Scientist: A tyrosine sits amid the helices that form this site on the target, a DUF559 domain-containing protein from Ignavibacteriota. A two-helix minibinder lies against it.

The target sequence is: MTKHYNKKSEKEKRRQLRKNMTYCEKLIWMYLRKKQYGYRFLRQYSIDQYVVDFYSPKLKLAIEIDGDVHDLPEQKEHDVERQEDIEKFGITFVRITNEELLGNPNKAFAKIEDAIKILERKK

The starting binder is: QEEEEERRREREEEEEAALFKAFAQKVQRAFKEYKRQPGYGSEEAWREFQRNLERLFEEFERRRRQ

Computed backbone of the complex, before any changes:
Amino acid sequence: MTKHYNKKSEKEKRRQLRKNMTYCEKLIWMYLRKKQYGYRFLRQYSIDQYVVDFYSPKLKLAIEIDGDVHDLPEQKEHDVERQEDIEKFGITFVRITNEELLGNPNKAFAKIEDAIKILERKK
Amino acid sequence: QEEEEERRREREEEEEAALFKAFAQKVQRAFKEYKRQPGYGSEEAWREFQRNLERLFEEFERRRRQ
């Protein structure tokens, strides 16, 4: 019934999701903007061959939002290697799922704040 | 003078922080309600939830400005 749409629809779906900022990404960005006075965060930042959702150069902190939208089969299989490659540059990685963020946004924000506090103490 | 201006800025920042915290709690409640629907996980239920989120985001932006 939908065979003609499966292949092309999947590729187009990925492109549209990548072009559109999800409400989860908007929520994290709104939070990070309020906390930016000492730390600048960049969106969709390139590290080597990889792109992370949010990155602070001063902290060397990468923040990634995970979920069904981000967890395409191919990307999920390579997540461990990707994170290890990025961490070799001295970058700390924080992952927050869509469900974690939407289910308790303030707890998810606290997870980011805790990582920042740890990194501040190392400076 | 400058002390009054700094005190005003601090109050505005506290008000915005409280507004954002309340907004985040509304998002949390909307997601909890979405997960309770009989059609949880369906595309239709997900789209309805996205419309609810959009309404909450718009309301927050309006209140932020005034």
């Amino acid at each position: 019934m939908t065979k003609h749409y499966n292949k092309k629809s999947e590729k187009e779906k990925r492109r549209q999701l990548r072009k559109n900022m999800t409400y989860c990404e908007k929520l994290i960005w709104m939070y990070l903007r309020k906390k930016q006075y000492g730390y600048r965060f960049l969106r969709q930042y390139s590290i080597d061959q990889y792109v992370v959702d949010f990155y602070s150069p001063k902290l060397k902190l990468a923040i990634e939002i995970d979920g069904d939208v981000h967890d395409l089969p191919e990307q999920k299989e390579h997540d461990v290697e990707r994170q290890e490659d990025i961490e070799k540059f001295g970058i700390t990685f924080v992952r927050i799922t869509n469900e974690e963020l939407l289910g308790n946004p303030n707890k998810a924000f606290a997870k980011i704040e805790d990582a920042i506090k740890i990194l501040e103490r190392k400076k | 003078q400058e002390e009054e201006e700094e005190r005003r800025r601090e109050r505005e920042e506290e008000e915005e922080a409280a507004l954002f915290k309340a907004f985040a709690q509304k998002v949390q409640r909307a997601f909890k309600e979405y997960k309770r629907q009989p059609g949880y996980g369906s595309e239709e239920a997900w789209r309805e939830f996205q419309r609810n989120l959009e309404r909450l985001f718009e309301e927050f932006e309006r209140r932020r400005r005034q």

Colleague: In that design, the binder's L53, E54 and F57 surround the tyrosine, Y23, while its first helix covers the target's L27, M30 and P105. All structures and binding effects here are computed, and only experiments could confirm them.

Scientist: Is the Q28I variant, in that first helix, expected to keep, gain or lose binding?

Colleague: It is likely to lose a great deal. Q28 lies against the target's G103, N104 and P105 and hydrogen bonds to the G103 backbone. With isoleucine, no reliable pose emerges. A side chain that branches so near the backbone may fit poorly here.

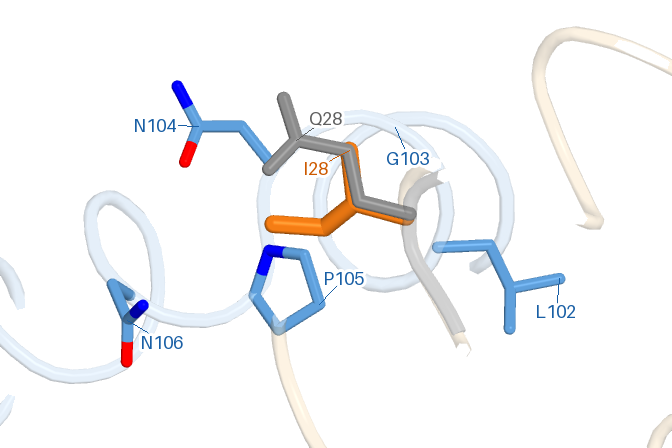
Q28I laid onto the earlier pose near target G103 to P105, with the old side chain gray, the new one orange and target residues blue. The close-ups each come from a single predicted structure, whose polar contacts are dashed; the text counts only contacts that most of the models share.

Scientist: Does F49V, in the second helix, improve or worsen predicted binding?

Colleague: It worsens it sharply. F49 rests on the target's L102, and with valine the binder cannot be placed confidently. The large ring may also support the binder's own fold.

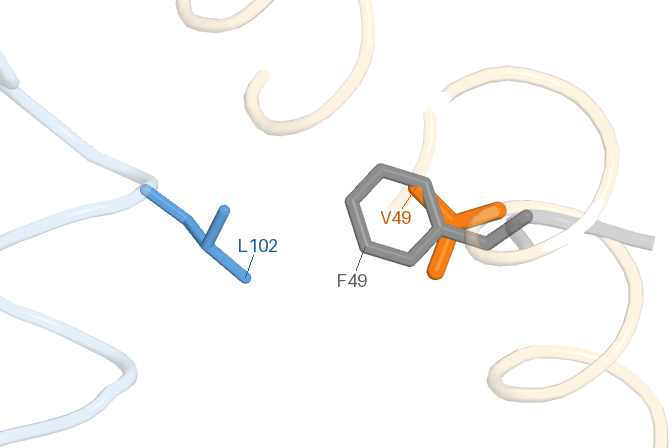
F49V beside target L102.

Scientist: Does A24M leave the modelled affinity intact?

Colleague: No, it drops. A24 touches the target's P105. Methionine reaches L27 as well, but the binder's F20 loses L27 and its Q28 loses N104. The long chain may displace its neighbors.

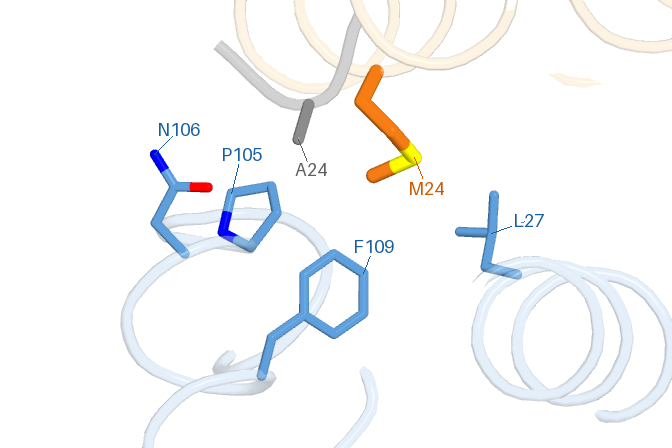
A24M near target L27, P105 and F109.

Scientist: True or false: with F49Y and E54D, the binder is predicted to bind less well than the baseline.

Colleague: False; it is predicted to bind better, and this becomes the baseline. The shorter D54 keeps its predecessor's contact with the target's Y23 and adds a hydrogen bond to it, as does the binder's Q50 backbone. Y49 stays aromatic but only grazes the target's N20 and L102. The new bonds may explain the gain, though neither mutation is tested alone.

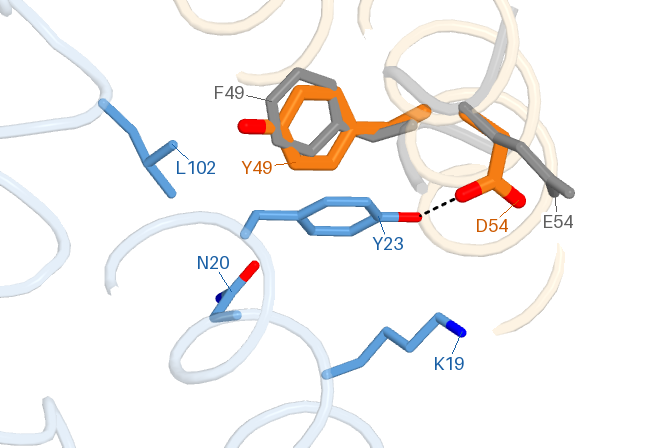
E54D and F49Y near target K19, N20, Y23 and L102, with the old binder laid onto the new pose.

Scientist: Should E59D keep, gain or lose binding?

Colleague: It is likely to keep it. Neither acid makes lasting contact with the target from this second-helix position. The baseline stands.

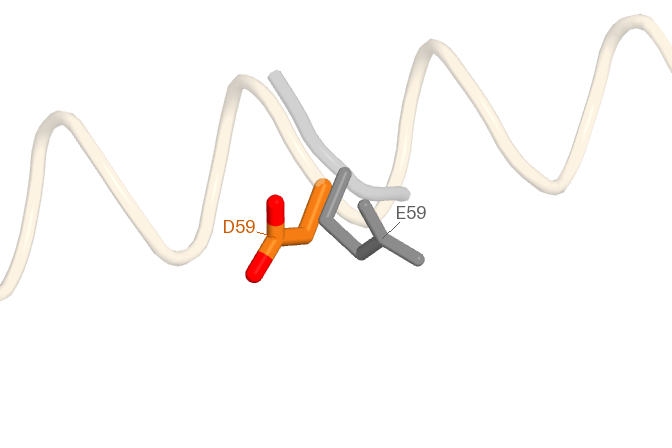
E59D, with no target residue close enough to draw.

Scientist: Do F23Y and F60W together improve or worsen binding?

Colleague: They worsen it greatly in the prediction. Both new rings keep the old contacts, position 23 with the target's L27 and M30, and position 60 with M30. The binder's new tyrosine even hydrogen bonds to the target's Y23, but the binder's Q50 and F57 lose their hold on that residue. One added bond may not repay disturbed packing.

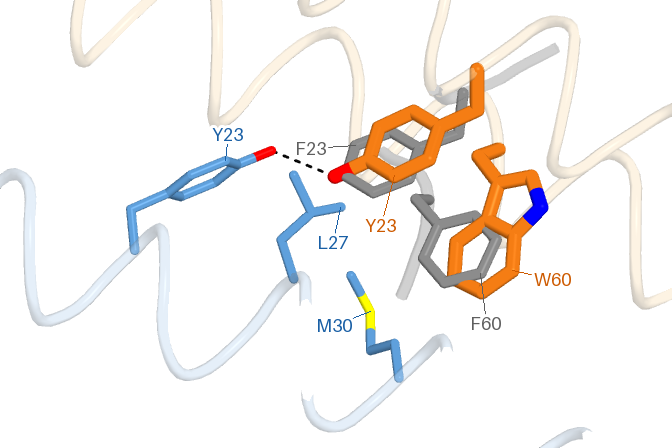
F23Y and F60W near target Y23, L27 and M30.

Scientist: Is affinity intact with F20W and Q28A?

Colleague: No, computed affinity falls. W20 keeps the target's M30, Y31 and F109, trading L27 for K34. A28 only brushes the stretch around G103 where glutamine sat snugly. Either the bulkier ring or the lost packing could be responsible.

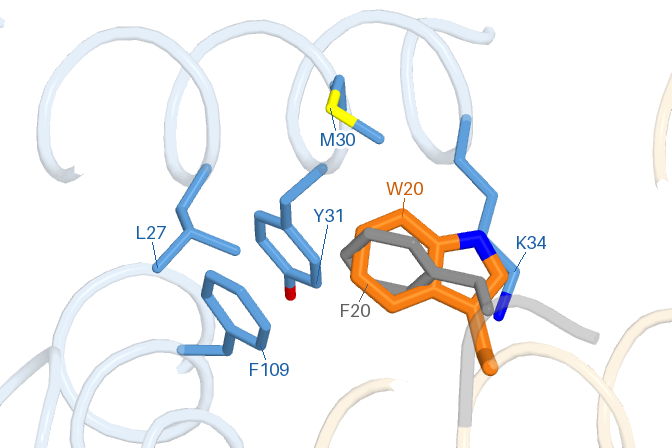
F20W among target L27, M30, Y31, K34 and F109.

Scientist: True or false: E44A weakens predicted binding.

Colleague: False; it looks unchanged. Neither side chain steadily touches the target from this spot early in the second helix, so the baseline stays.

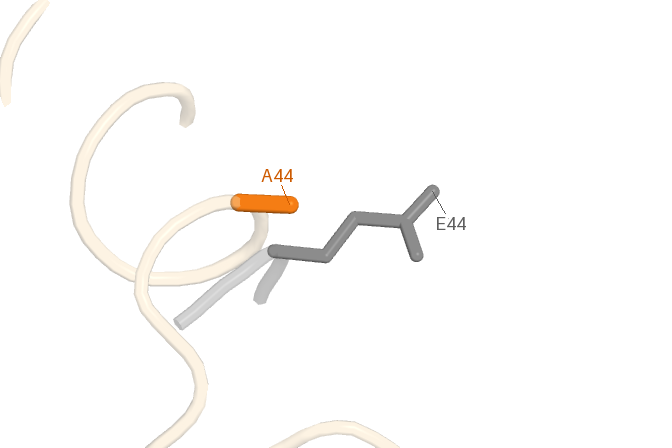
E44A, with no target residue within drawing range.

Scientist: Is the Q25M variant expected to keep, gain or lose binding?

Colleague: To keep it, without displacing the baseline. Glutamine and methionine both just skim the target's N106, so the extra hydrophobicity probably has little to bury against.

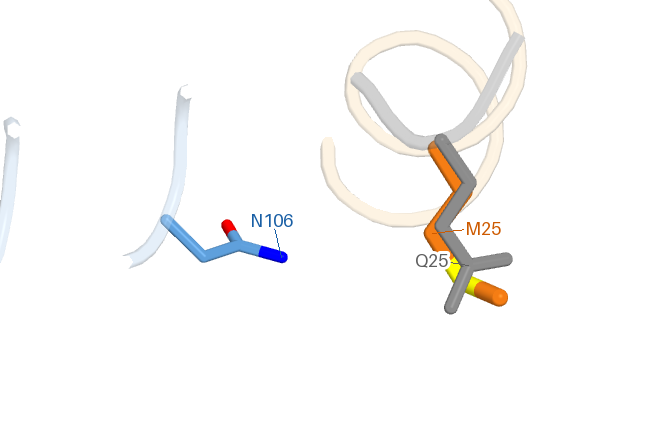
Q25M beside target N106.

Scientist: Does W46Y improve or worsen binding?

Colleague: It improves predicted binding and is carried forward. W46 lies on the target's polar Q16, K19 and N20. Tyrosine preserves that packing and hydrogen bonds to N20 and the Q16 backbone, while the backbone of the binder's loop residue G41 gains a bond to Q16. A ring with a hydroxyl seems well suited to this polar surface.

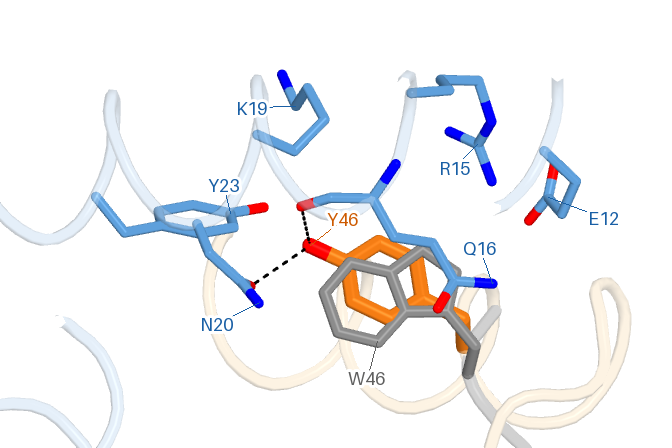
W46Y near target Q16, K19 and N20.

Scientist: Do E43S and F57M leave affinity intact?

Colleague: Yes, as modelled, and the baseline stays. Serine still touches the target's E12 but removes a clash of like charges. M57 keeps the target's Y23, K26 and L27 and gives up M30. A gain and a loss might cancel, or both might be minor.

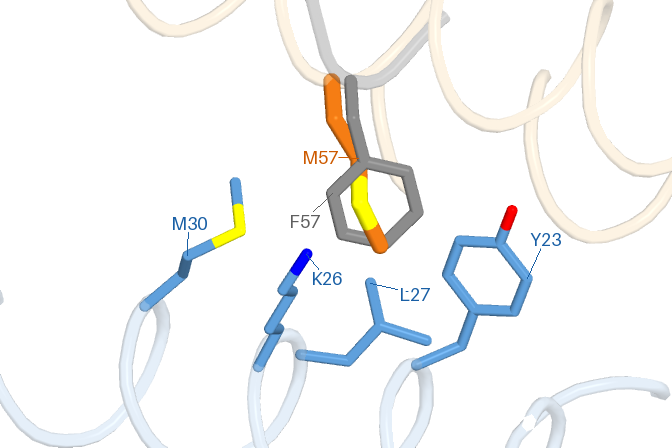
F57M near target Y23, K26, L27 and M30.

Scientist: True or false: with A24L and L53M, the binder no longer matches the baseline.

Colleague: False; it is expected to bind better, making it the new baseline. L24 extends from the target's P105 to F109, and M53 lies on the target's Y23 as leucine did. The binder's D54 gains a salt bridge with K19, and its Q28 recovers a bond to the G103 backbone that had lapsed. Leucine may fit at 24 where methionine does not, but the credit belongs to the pair.

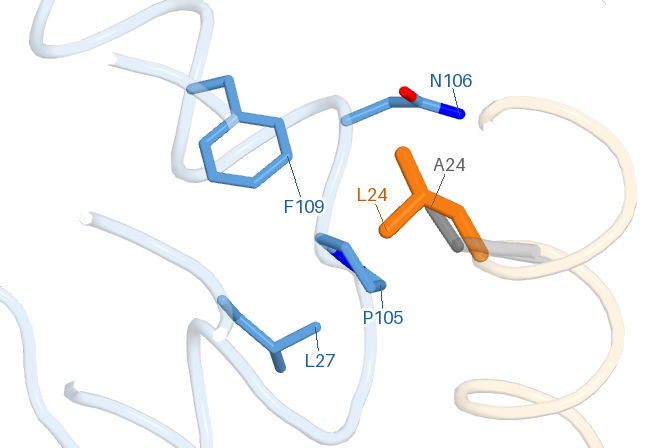
A24L near target L27, P105 and F109.

Scientist: Should K32E with Q50L keep, gain or lose binding?

Colleague: They are likely to lose it. Position 32 hardly reaches the target's G103 with either charge. L50 lies against the target's K19 and Y23 but cannot make glutamine's hydrogen bond to R15, and the binder's G41 loses its bond to Q16. That suggests a polar side chain suits 50, though the mutations are not separated.

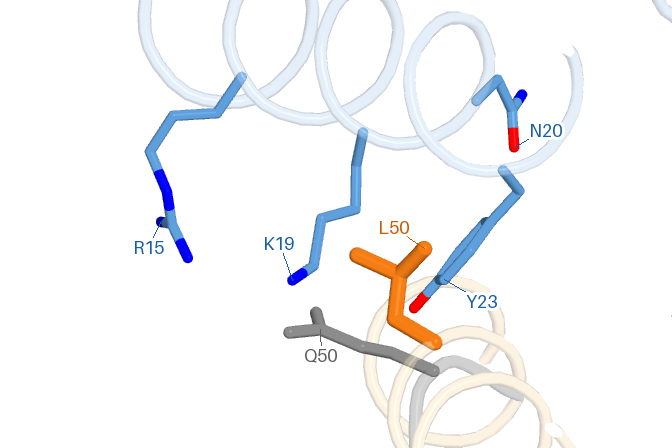
Q50L near target R15, K19 and Y23.

Scientist: Do E43G and Y46N improve or worsen binding?

Colleague: They worsen the prediction. G43 nearly lets go of the target's E12. N46 touches only Q16, losing tyrosine's hydrogen bonds and its cover of K19 and N20. Asparagine is probably too short, and glycine may also loosen the helix.

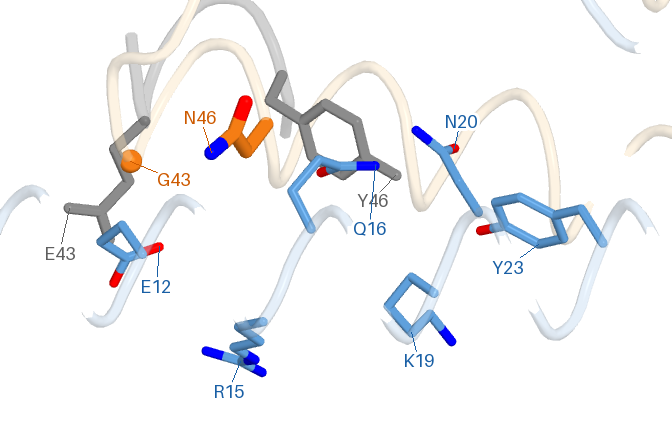
Y46N and E43G near target E12, Q16, K19 and N20.

Scientist: Is affinity intact with Q28K and F60V?

Colleague: Yes, computed affinity holds, so the baseline remains. K28 loses the bond to the target's G103 and only skims that stretch, while V60 still reaches M30. The bond appears dispensable, so its loss alone is unlikely to explain Q28I.

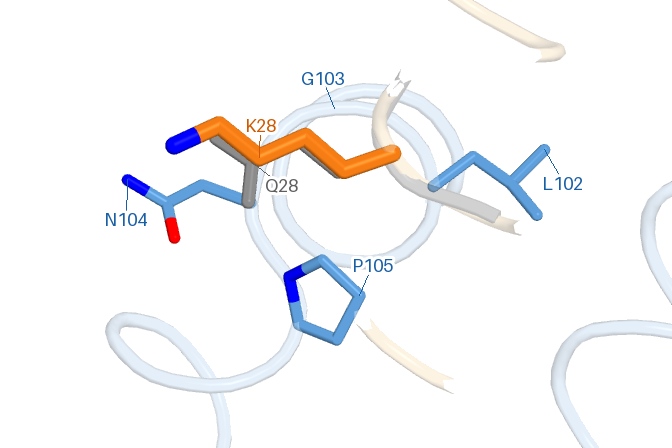
Q28K beside target L102 to P105.

Scientist: True or false: F31Y with R47E binds less well than the baseline.

Colleague: False; it is predicted to bind about as well, and is not adopted. The binder's Y31 covers the target's E99, L102 and G103 just as phenylalanine does. E47 removes a positive charge near the target's R15 but scarcely touches it, forming no salt bridge.

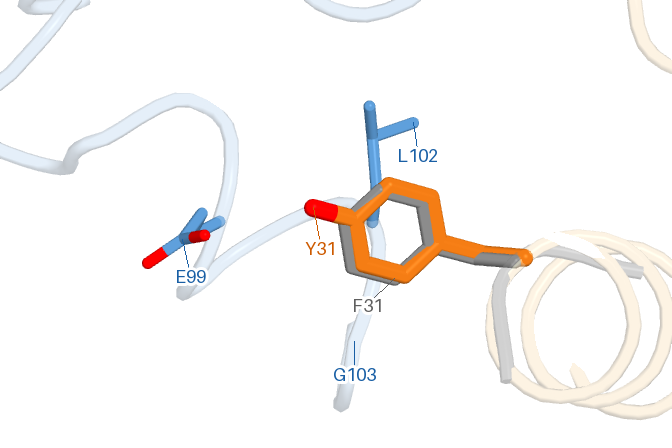
F31Y against target E99, L102 and G103.

Scientist: Are F20R and F23I expected to keep, gain or lose binding?

Colleague: To lose it. R20 keeps the target's M30 and hydrogen bonds to Q36, but abandons Y31, K34 and F109. I23 keeps M30 and loses L27. The binder's E16 regains a salt bridge with K34, yet polar contacts apparently cannot replace the rings on this largely hydrophobic patch.

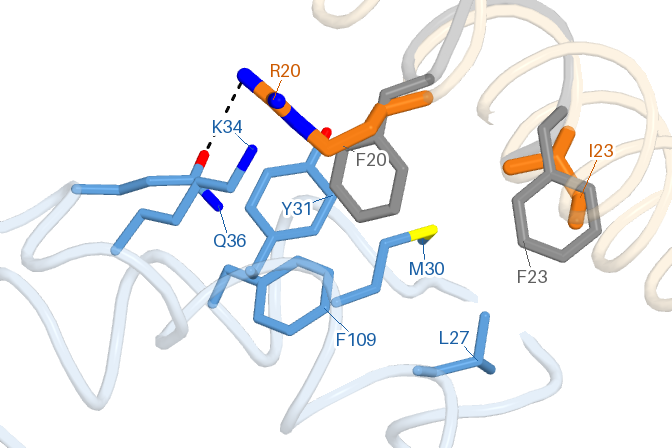
F20R and F23I near target L27, M30, Y31, Q36 and F109.

Scientist: Do Q28K and F60L improve or worsen binding?

Colleague: Neither; the prediction is neutral and the baseline stands. K28 again trades the bond to the target's G103 for glancing contacts, and L60 keeps phenylalanine's contact with M30. Position 60 seems to need no ring.

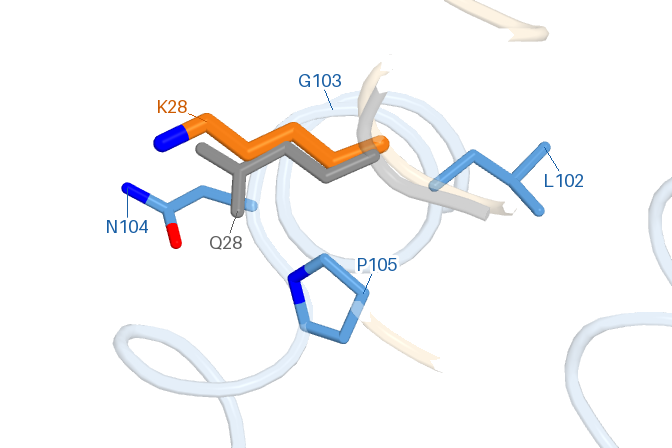
Q28K near target G103, N104 and P105.

Scientist: Which design is best overall?

Colleague: The one carrying A24L, W46Y, F49Y, L53M and E54D. It has a confidently modelled interface and is predicted to bind far better than the start.

Its sequence is: QEEEEERRREREEEEEAALFKAFLQKVQRAFKEYKRQPGYGSEEAYREYQRNMDRLFEEFERRRRQ

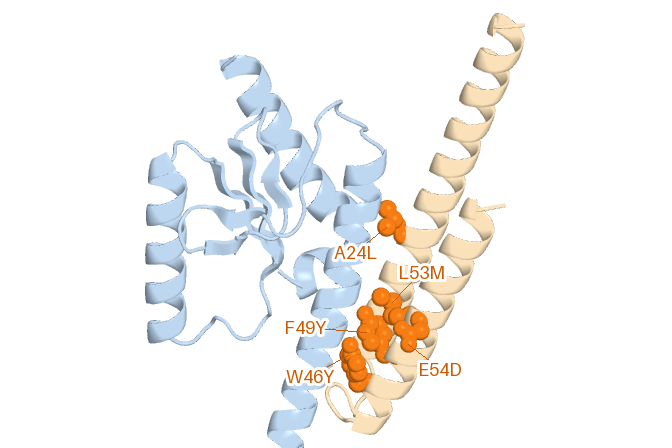
The final complex, with the target pale blue, the binder pale orange and side chains changed from the start as orange spheres.

Scientist: What does this target want from a binder?

Colleague: The predictions favor hydrophobic cover with polar bonds alongside. Phenylalanines at binder positions 20, 23 and 57 cover the target's patch around L27 and M30, leucine at 24 reaches P105 and F109, and an aromatic at 31 lies over L102. Around the target's Y23 and the polar stretch from R15 to N20, they favor the binder's Y46, Q50, M53 and D54, with a ring kept at 49. Glutamine or lysine serves at 28, and smaller hydrophobics are tolerated at 60.

They disfavor isoleucine at 28, valine at 49 and methionine at 24. With less certainty, because the mutations come in pairs, they also argue against replacing the phenylalanines at 20 and 23, shrinking 46 or making 50 hydrophobic.